# Interface mutations in an antibody Fv against a Nif11 domain-containing protein

The target is a Nif11 domain-containing protein from cyanobacteria (Cyanophyceae). Its site spans glutamate-rich helices and adjoining loops, including a stretch rich in glycine and proline near the C-terminus.

Target sequence: MAKQNAAQLLKAVKENQALKQRLKATENPEAFIKIAKESGYDFTQEELETEINKLSEEDLAAIINPGWGPRKHIHPR

Starting design: VH: QVQLQESGAGLVKPSETLSLTCGVAGSSGTLYPRSWIRQPPGKGLEWIGEISLRHFTFYNPSLKSRVTISVDTSKSQFSLKLSSVTAADTAVYYCARAGTGEGLYNYFAYWGQGTLVTVSS VL: DIQMTQSPSILSASVGDRVTITCRASQSISNLLAWYQQKPGKAPTLVIYDASNLLSGVPSRFSGTESGTEFTLTISSLQPDDFATYYCQQAYDLPLTFGQGTKLEIK

Structure prediction before any mutation:
């Protein structure tokens, strides 16, 4: 079967809480893309950027911890 | 190759707003933290704040509500506004970006050349 | 805020010397510390990340170690290009904070 793209991943996470939790636990974009690929979704960082820029703030916050890295345990101001 | 460059007015009057833009050449890096850091002449470095993605912003509490960092989604640029400036805000202002790859995401691997902003009546 | 205290503030040394610069964190920061080098009129450049990892292209005479909340930058044999100001920076918690700097001068 053909690999799915970034848009398909972002749609799929609305219905897949286990995948959503794994993706939200990632600490950087490289880890996010790696987990996505292990789950059947293959895309570049640039393709991910394109699809993320289309999301509402609510949808984005549901998938990605704010700021990645040391910010994962810190509330935004 | 990622390259950063600050631009904006080098002289700002007290009580006005300091405004700078950082242009990013090479990889856009919109998924990585992009930060503003300043250095008063002859002194150390102070982190002002950062933006990751278009609405994940974090600011130094020492600057409180005077700081806004934003992105231009149609361009590879991010900006700093610092309101109500005083002479204490005179510094060289740097834009910087986190590195790519494991471990480098937390640190400033790419820096602009810096631009001096003087606050003077 | 996590305070980073560097020592010494000024270090005078000669080409060929082994030098050590220390940075102490006001609390545990794991290994989340970087060292930067800054020459006059230039932006800082990243030297070491995660306490001990050399950035690609940094000479092997540079090394970093940690013990508890103390972090050291060592240059095993100083070269003329190494005279600069050095800053540590913690990446454990926001706001990100830098040490006050150590100026490494020619004796």

All structures and binding outcomes described here come from computation, not experiment. Residues are numbered sequentially along each chain, not by an antibody scheme. Binder residues are labelled heavy or light, and each mutant is built on and compared with the best design so far.

## Heavy Glu50 to Thr, heavy Arg54 to Lys and light Asp93 to Gly

Heavy Glu50 forms a salt bridge with target Arg71, and heavy Arg54 hydrogen-bonds to the backbone of target Ile52, Asn53 and Leu55. Light Asp93 grazes target His73 and Ile74. In terms of predicted binding, the combination is neither a gain nor a loss, and the starting design stays.

The salt bridge disappears, and the lysine bonds only to target Asn53. The lost interactions appear dispensable here, unless the mutations offset one another.

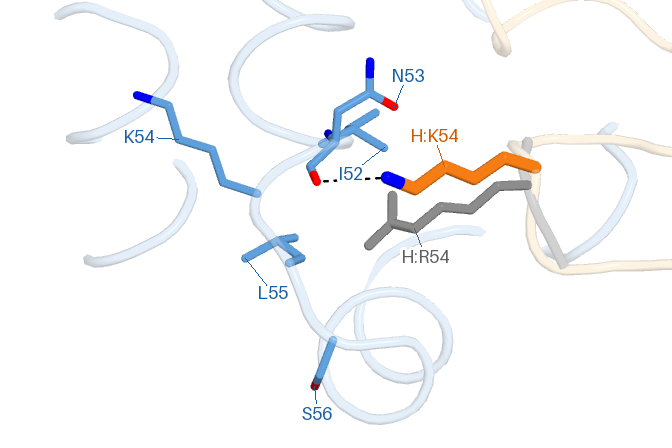
Heavy Arg54 to Lys beside target Ile52, Asn53 and Leu55, with the old side chain gray, the new one orange and target residues blue. Only one of the repeated predictions is pictured each time, with dashes for its possible hydrogen bonds; the text follows the consensus of the predictions, so the two can differ.

## Heavy Leu53 to Lys, heavy Thr57 to Ile and light Leu94 to Tyr

Heavy Leu53 rests against target Leu60 and Ile64, heavy Thr57 brushes target Arg77, and light Leu94 contacts target Ile74. The prediction is that this mutant may well bind less tightly, and it is set aside.

Its pose is too uncertain to assign contacts. A charged lysine facing a hydrophobic patch is a plausible cause, but the mutations are not separated.

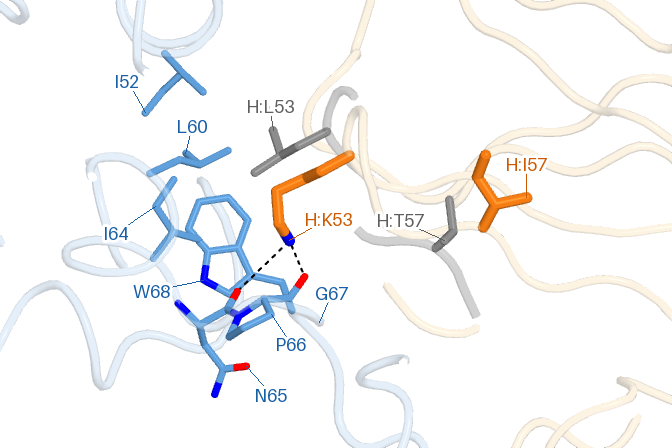
Heavy Leu53 to Lys and heavy Thr57 to Ile, with target Leu60, Ile64 and Trp68.

## Heavy Ser27 to Gly, heavy Asn106 to His and light Asp93 to Ser

Heavy Asn106 lies against target Pro70. Heavy Ser27 only skims target Gln45, as light Asp93 does target His73 and Ile74. The mutant is predicted to be affinity-preserving and is not carried forward.

The histidine lightly touches target Gly69 and Pro70, while the other new residues make no stable contact. These positions probably contribute little.

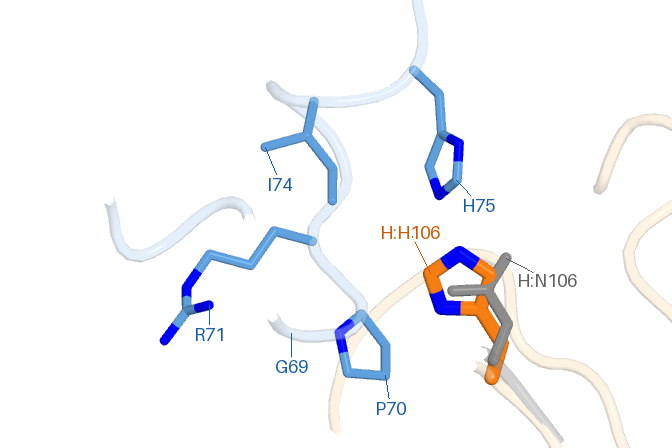
Heavy Asn106 to His, with target Gly69, Pro70 and Arg71.

## Heavy Ser52 to Arg

Heavy Ser52, in CDR-H2, scarcely reaches target Gly67. It would seem that arginine leaves predicted affinity higher, and this mutant becomes the best design so far.

The arginine lies along target Gly67, Trp68 and Gly69, and neighbouring heavy Leu53 and Phe56 gain contacts with the same loop. Glycines leave their backbone exposed, so a long side chain can probably cover surface that serine cannot reach.

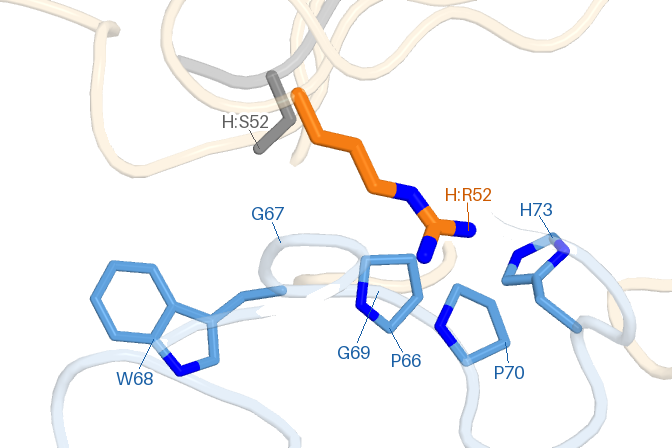
Heavy Ser52 to Arg, with target Gly67, Trp68 and Gly69.

## Heavy Phe56 to Tyr

Heavy Phe56, in CDR-H2, covers target Ala61 and Ile64 through Gly67. Given tyrosine here, the mutant is expected to equal the best design so far in binding, and phenylalanine stays.

Tyrosine adds a hydrogen bond to the backbone of target Ile64 but loses contact with target Ala61, possibly an even trade.

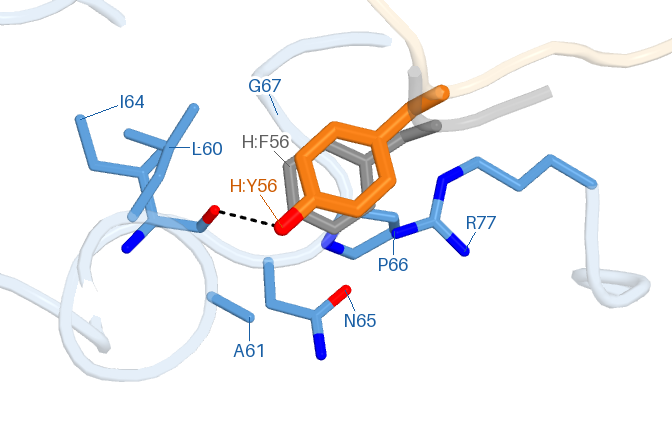
Heavy Phe56 to Tyr, with target Ala61, Ile64 and Pro66.

## Heavy Leu31 to Val

Heavy Leu31, in CDR-H1, sits among target Pro29, Gln45, Glu49 and Trp68. In terms of predicted binding, valine is a step backward, so leucine is retained.

Valine touches the same residues, so the contacts alone do not explain the loss. Its shorter, beta-branched side chain may fill the space less snugly.

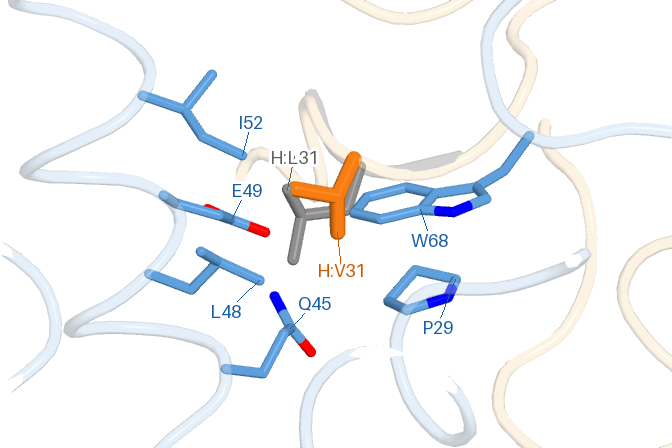
Heavy Leu31 to Val, with target Pro29, Gln45, Glu49 and Trp68.

## Heavy Tyr32 to Met

Heavy Tyr32, in CDR-H1, leans on target Pro29 and hydrogen-bonds to target Glu30 and Gln45. Taken alone, the mutation may well weaken binding as modelled, and it is dropped.

Methionine only grazes target Pro29 and Gln45. It lacks both the ring and the hydroxyl, and hydrogen bonds gained elsewhere apparently do not compensate.

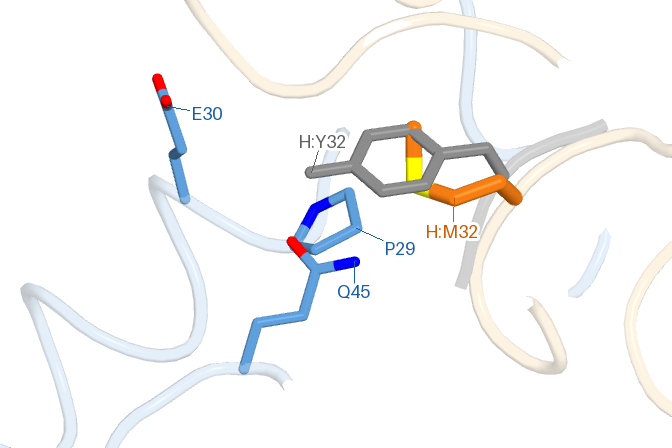
Heavy Tyr32 to Met, with target Pro29, Glu30 and Gln45.

## Heavy Phe56 to Met

The ring of heavy Phe56 spans target Ala61 and Ile64 through Gly67. The methionine mutant is predicted to be affinity-lowering and is not kept.

Of these contacts, only target Pro66 remains. Since tyrosine is tolerated, this stretch of loop seems to prefer a broad aromatic face to a flexible chain.

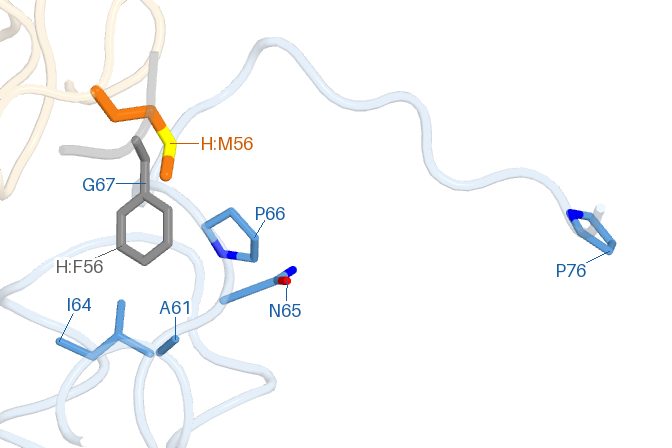
Heavy Phe56 to Met, with target Ala61, Ile64 and Pro66.

## Heavy Arg54 to Trp

Heavy Arg54, in CDR-H2, hydrogen-bonds to the backbone of target Ile52, Asn53 and Leu55, where a helix ends. It would seem that tryptophan leaves computed affinity lower, so arginine stays.

The indole settles against target Leu60 and Ile64 instead, and the backbone bonds are lost. Exposed carbonyls at a helix end probably suit a flexible, positively charged donor better than a bulky ring.

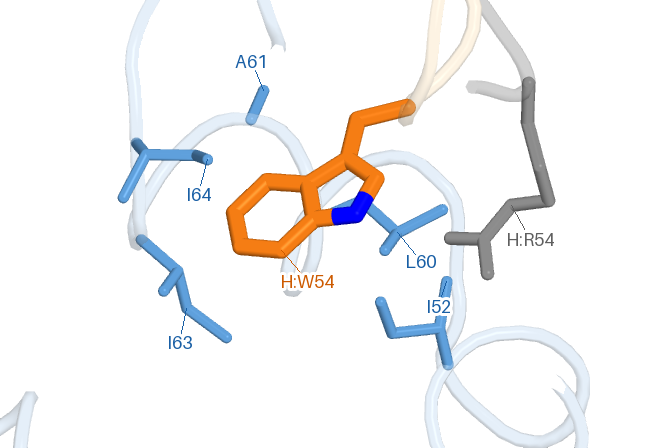
Heavy Arg54 to Trp near target Ile52, Leu60 and Ile64, with the old binder laid onto the new pose.

## Heavy Tyr105 to Ile

Heavy Tyr105, in CDR-H3, hydrogen-bonds to target Glu27 and also contacts target Asn28 and Gly69. Given isoleucine, the mutant is expected to surpass the best design so far in binding, and it takes that place.

Isoleucine gives up the hydrogen bond, keeps target Asn28 and gains target Trp68, while heavy Tyr32 adds packing against target Glu30. Nonpolar contact with the tryptophan may be worth more than the lost polar bond.

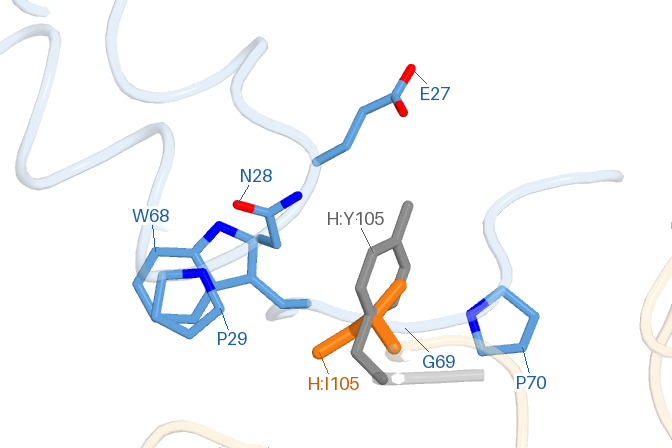
Heavy Tyr105 to Ile, with target Glu27, Asn28 and Trp68.

## Heavy Thr30 to Arg, heavy Phe56 to Tyr and heavy Thr100 to Ser

Heavy Thr30 hydrogen-bonds to target Glu49, heavy Phe56 covers target Ala61 and Ile64 through Gly67, and heavy Thr100 contacts target Glu30. In terms of predicted binding, the combination is an improvement, and all three mutations are carried forward.

The arginine forms a salt bridge with target Glu49, the tyrosine bonds to the backbone of target Ile64, and the serine only brushes target Glu30. The new polar interactions may help together, but no single mutation can be credited.

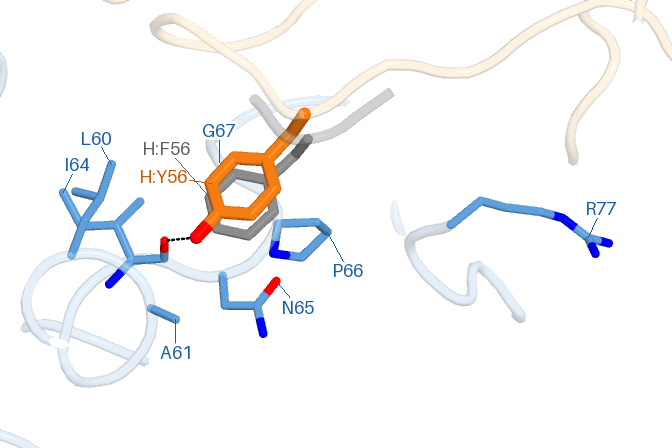
Heavy Phe56 to Tyr, with target Ile64, Asn65, Pro66 and Gly67.

## Heavy Arg52 to Lys, heavy Ser100 to Gln and light Ala91 to Tyr

Heavy Arg52 now runs along target Gly67 through Pro70 and bonds to that proline's backbone. Heavy Ser100 skims target Glu30, and light Ala91 skims target Pro70. As modelled, this mutant may well bind far less tightly, and it is discarded.

It cannot be placed reliably on the target, so contacts offer no explanation. Enlarging two small residues while changing the arginine could crowd the interface.

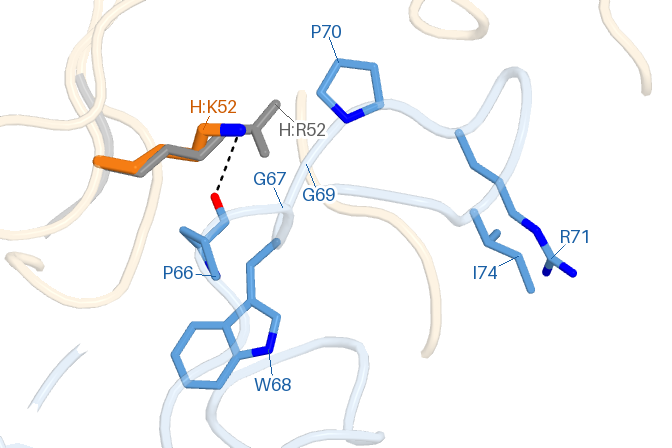
Heavy Arg52 to Lys, with target Gly67, Trp68, Gly69 and Pro70.

## Heavy Arg52 to Ile, heavy Arg54 to Lys and heavy Tyr56 to Phe

All three original residues bond to target backbone: heavy Arg52 at target Pro70, heavy Arg54 at target Ile52 and Leu55, and heavy Tyr56 at target Ile64. The mutant is computed to be affinity-lowering and is not adopted.

The isoleucine reaches only target Gly67, the lysine bonds to the backbone of target Asn53, and the phenylalanine contacts target Glu57, Leu60 and Pro66. Reduced coverage of the loop is a likely cause, although heavy Glu50 regains its salt bridge with target Arg71.

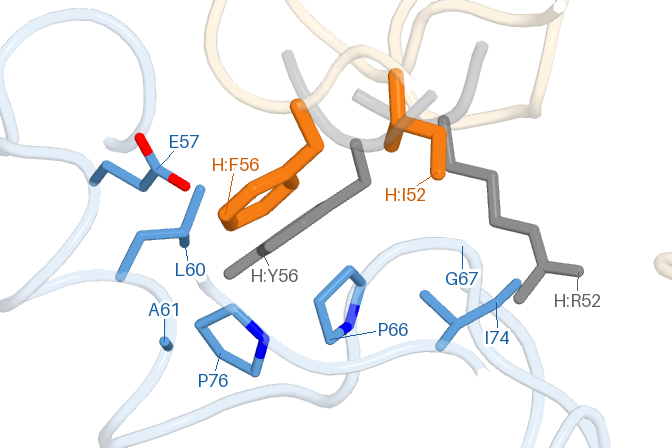
Heavy Tyr56 to Phe and heavy Arg52 to Ile, with target Glu57, Leu60, Pro66 and Gly67.

## Heavy Ser100 to Thr

Heavy Ser100, in CDR-H3, makes marginal contact with target Glu30. It would seem that restoring threonine leaves predicted affinity where it was, and serine stays.

Threonine sits more fully against target Glu30, while light Tyr92 loses its packing against target His73. The extra methyl group appears to matter little.

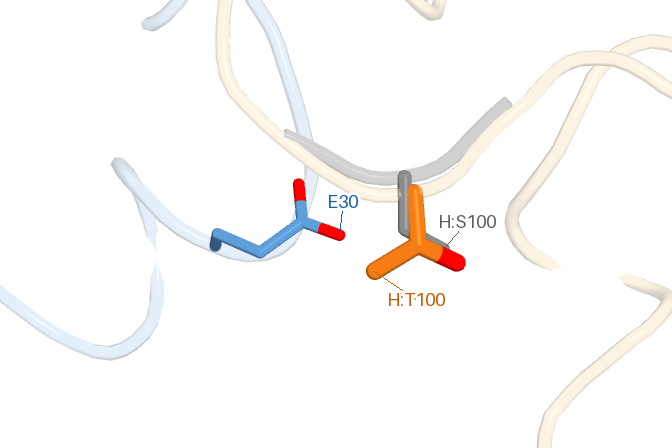
Heavy Ser100 to Thr, with target Glu30.

## Heavy Ser27 to Gly, heavy Arg52 to Lys and heavy Arg54 to Gly

Heavy Ser27 contacts target Glu46, heavy Arg52 covers target Gly67 through Pro70, and heavy Arg54 bonds to the backbone of target Ile52 and Leu55. Given these mutations, the mutant is expected to fall short of the best design so far in binding, and it is set aside.

The lysine keeps the backbone bond to target Pro70 but covers less of the loop, and both glycines make only glancing contact. Heavy Tyr56 also loses its hold on target Ile64 and Gly67. Several losses probably add up.

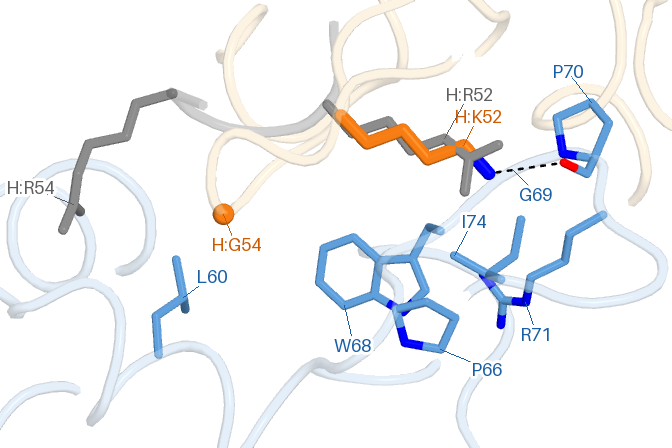
Heavy Arg52 to Lys and heavy Arg54 to Gly, with target Leu60, Trp68, Gly69 and Pro70.

## Heavy Arg30 to Thr

Heavy Arg30, in CDR-H1, forms a salt bridge with target Glu49. In terms of predicted binding, the reversion is neither a gain nor a loss, and arginine is retained.

Threonine still rests against target Glu49 without pairing with its charge. The salt bridge seems to add little alone, perhaps because desolvating the charges offsets their attraction.

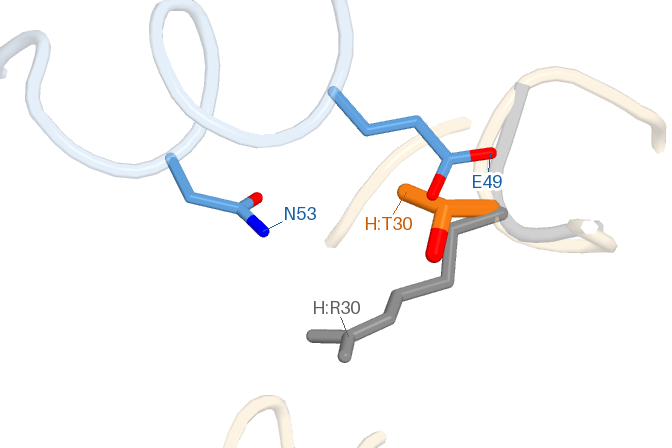
Heavy Arg30 to Thr, with target Glu49 and Asn53.

## Heavy Arg54 to Lys

Heavy Arg54 donates hydrogen bonds to the backbone of target Ile52 and Leu55. Taken alone, the lysine mutant may well bind just as tightly in the prediction, and the design is unchanged.

Lysine keeps the bond to target Leu55 and adds contact with target Leu60. Unlike tryptophan or glycine, it preserves a flexible cationic donor, which may be what this helix end needs.

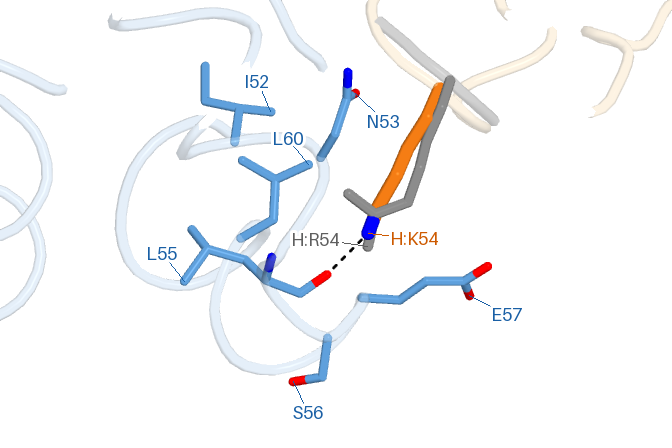
Heavy Arg54 to Lys, with target Ile52, Leu55 and Leu60.

## The final design and what the target favors

The best design overall carries five heavy-chain mutations: Thr30 to Arg, Ser52 to Arg, Phe56 to Tyr, Thr100 to Ser and Tyr105 to Ile. It is predicted to bind far better than the starting design, with a confidently modelled interface.

Final design: VH: QVQLQESGAGLVKPSETLSLTCGVAGSSGRLYPRSWIRQPPGKGLEWIGEIRLRHYTFYNPSLKSRVTISVDTSKSQFSLKLSSVTAADTAVYYCARAGSGEGLINYFAYWGQGTLVTVSS VL: DIQMTQSPSILSASVGDRVTITCRASQSISNLLAWYQQKPGKAPTLVIYDASNLLSGVPSRFSGTESGTEFTLTISSLQPDDFATYYCQQAYDLPLTFGQGTKLEIK

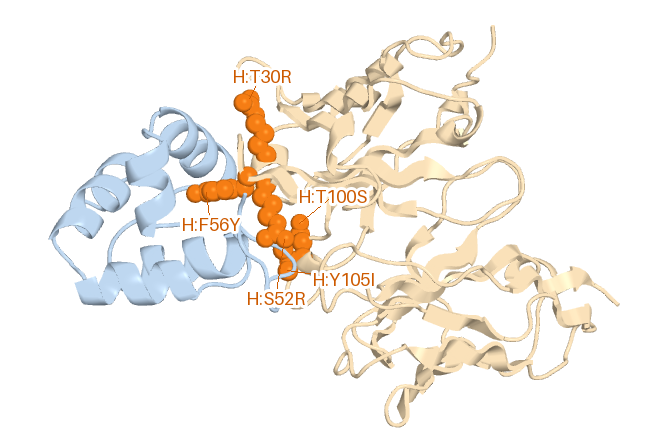
The whole final complex, with the target pale blue, the binder pale orange and side chains that differ from the start as orange spheres.

The predictions favor a binder that covers the target loop from Ile64 to Pro70. This calls for a long side chain at heavy 52, where arginine does best, an aromatic ring at heavy 56, and isoleucine at heavy 105 against target Trp68. On the helices, they favor leucine at heavy 31, tyrosine at heavy 32, and arginine or lysine at heavy 54. Heavy Leu53 and light Leu94 make hydrophobic contacts that seem worth keeping, although neither is tested alone.

Heavy 30 accepts arginine or threonine, heavy 56 either phenylalanine or tyrosine, and heavy 100 serine or threonine. Each exchange is about neutral singly, even though the three together improve predicted binding.

The predictions disfavor shortening heavy 31, replacing the rings at heavy 32 or 56 with methionine, and placing tryptophan at heavy 54. Less certainly, because the evidence comes from combined mutations, they also argue against a charge at heavy 53, isoleucine or lysine at heavy 52, glycine at heavy 54, and bulky residues at heavy 100 and light 91.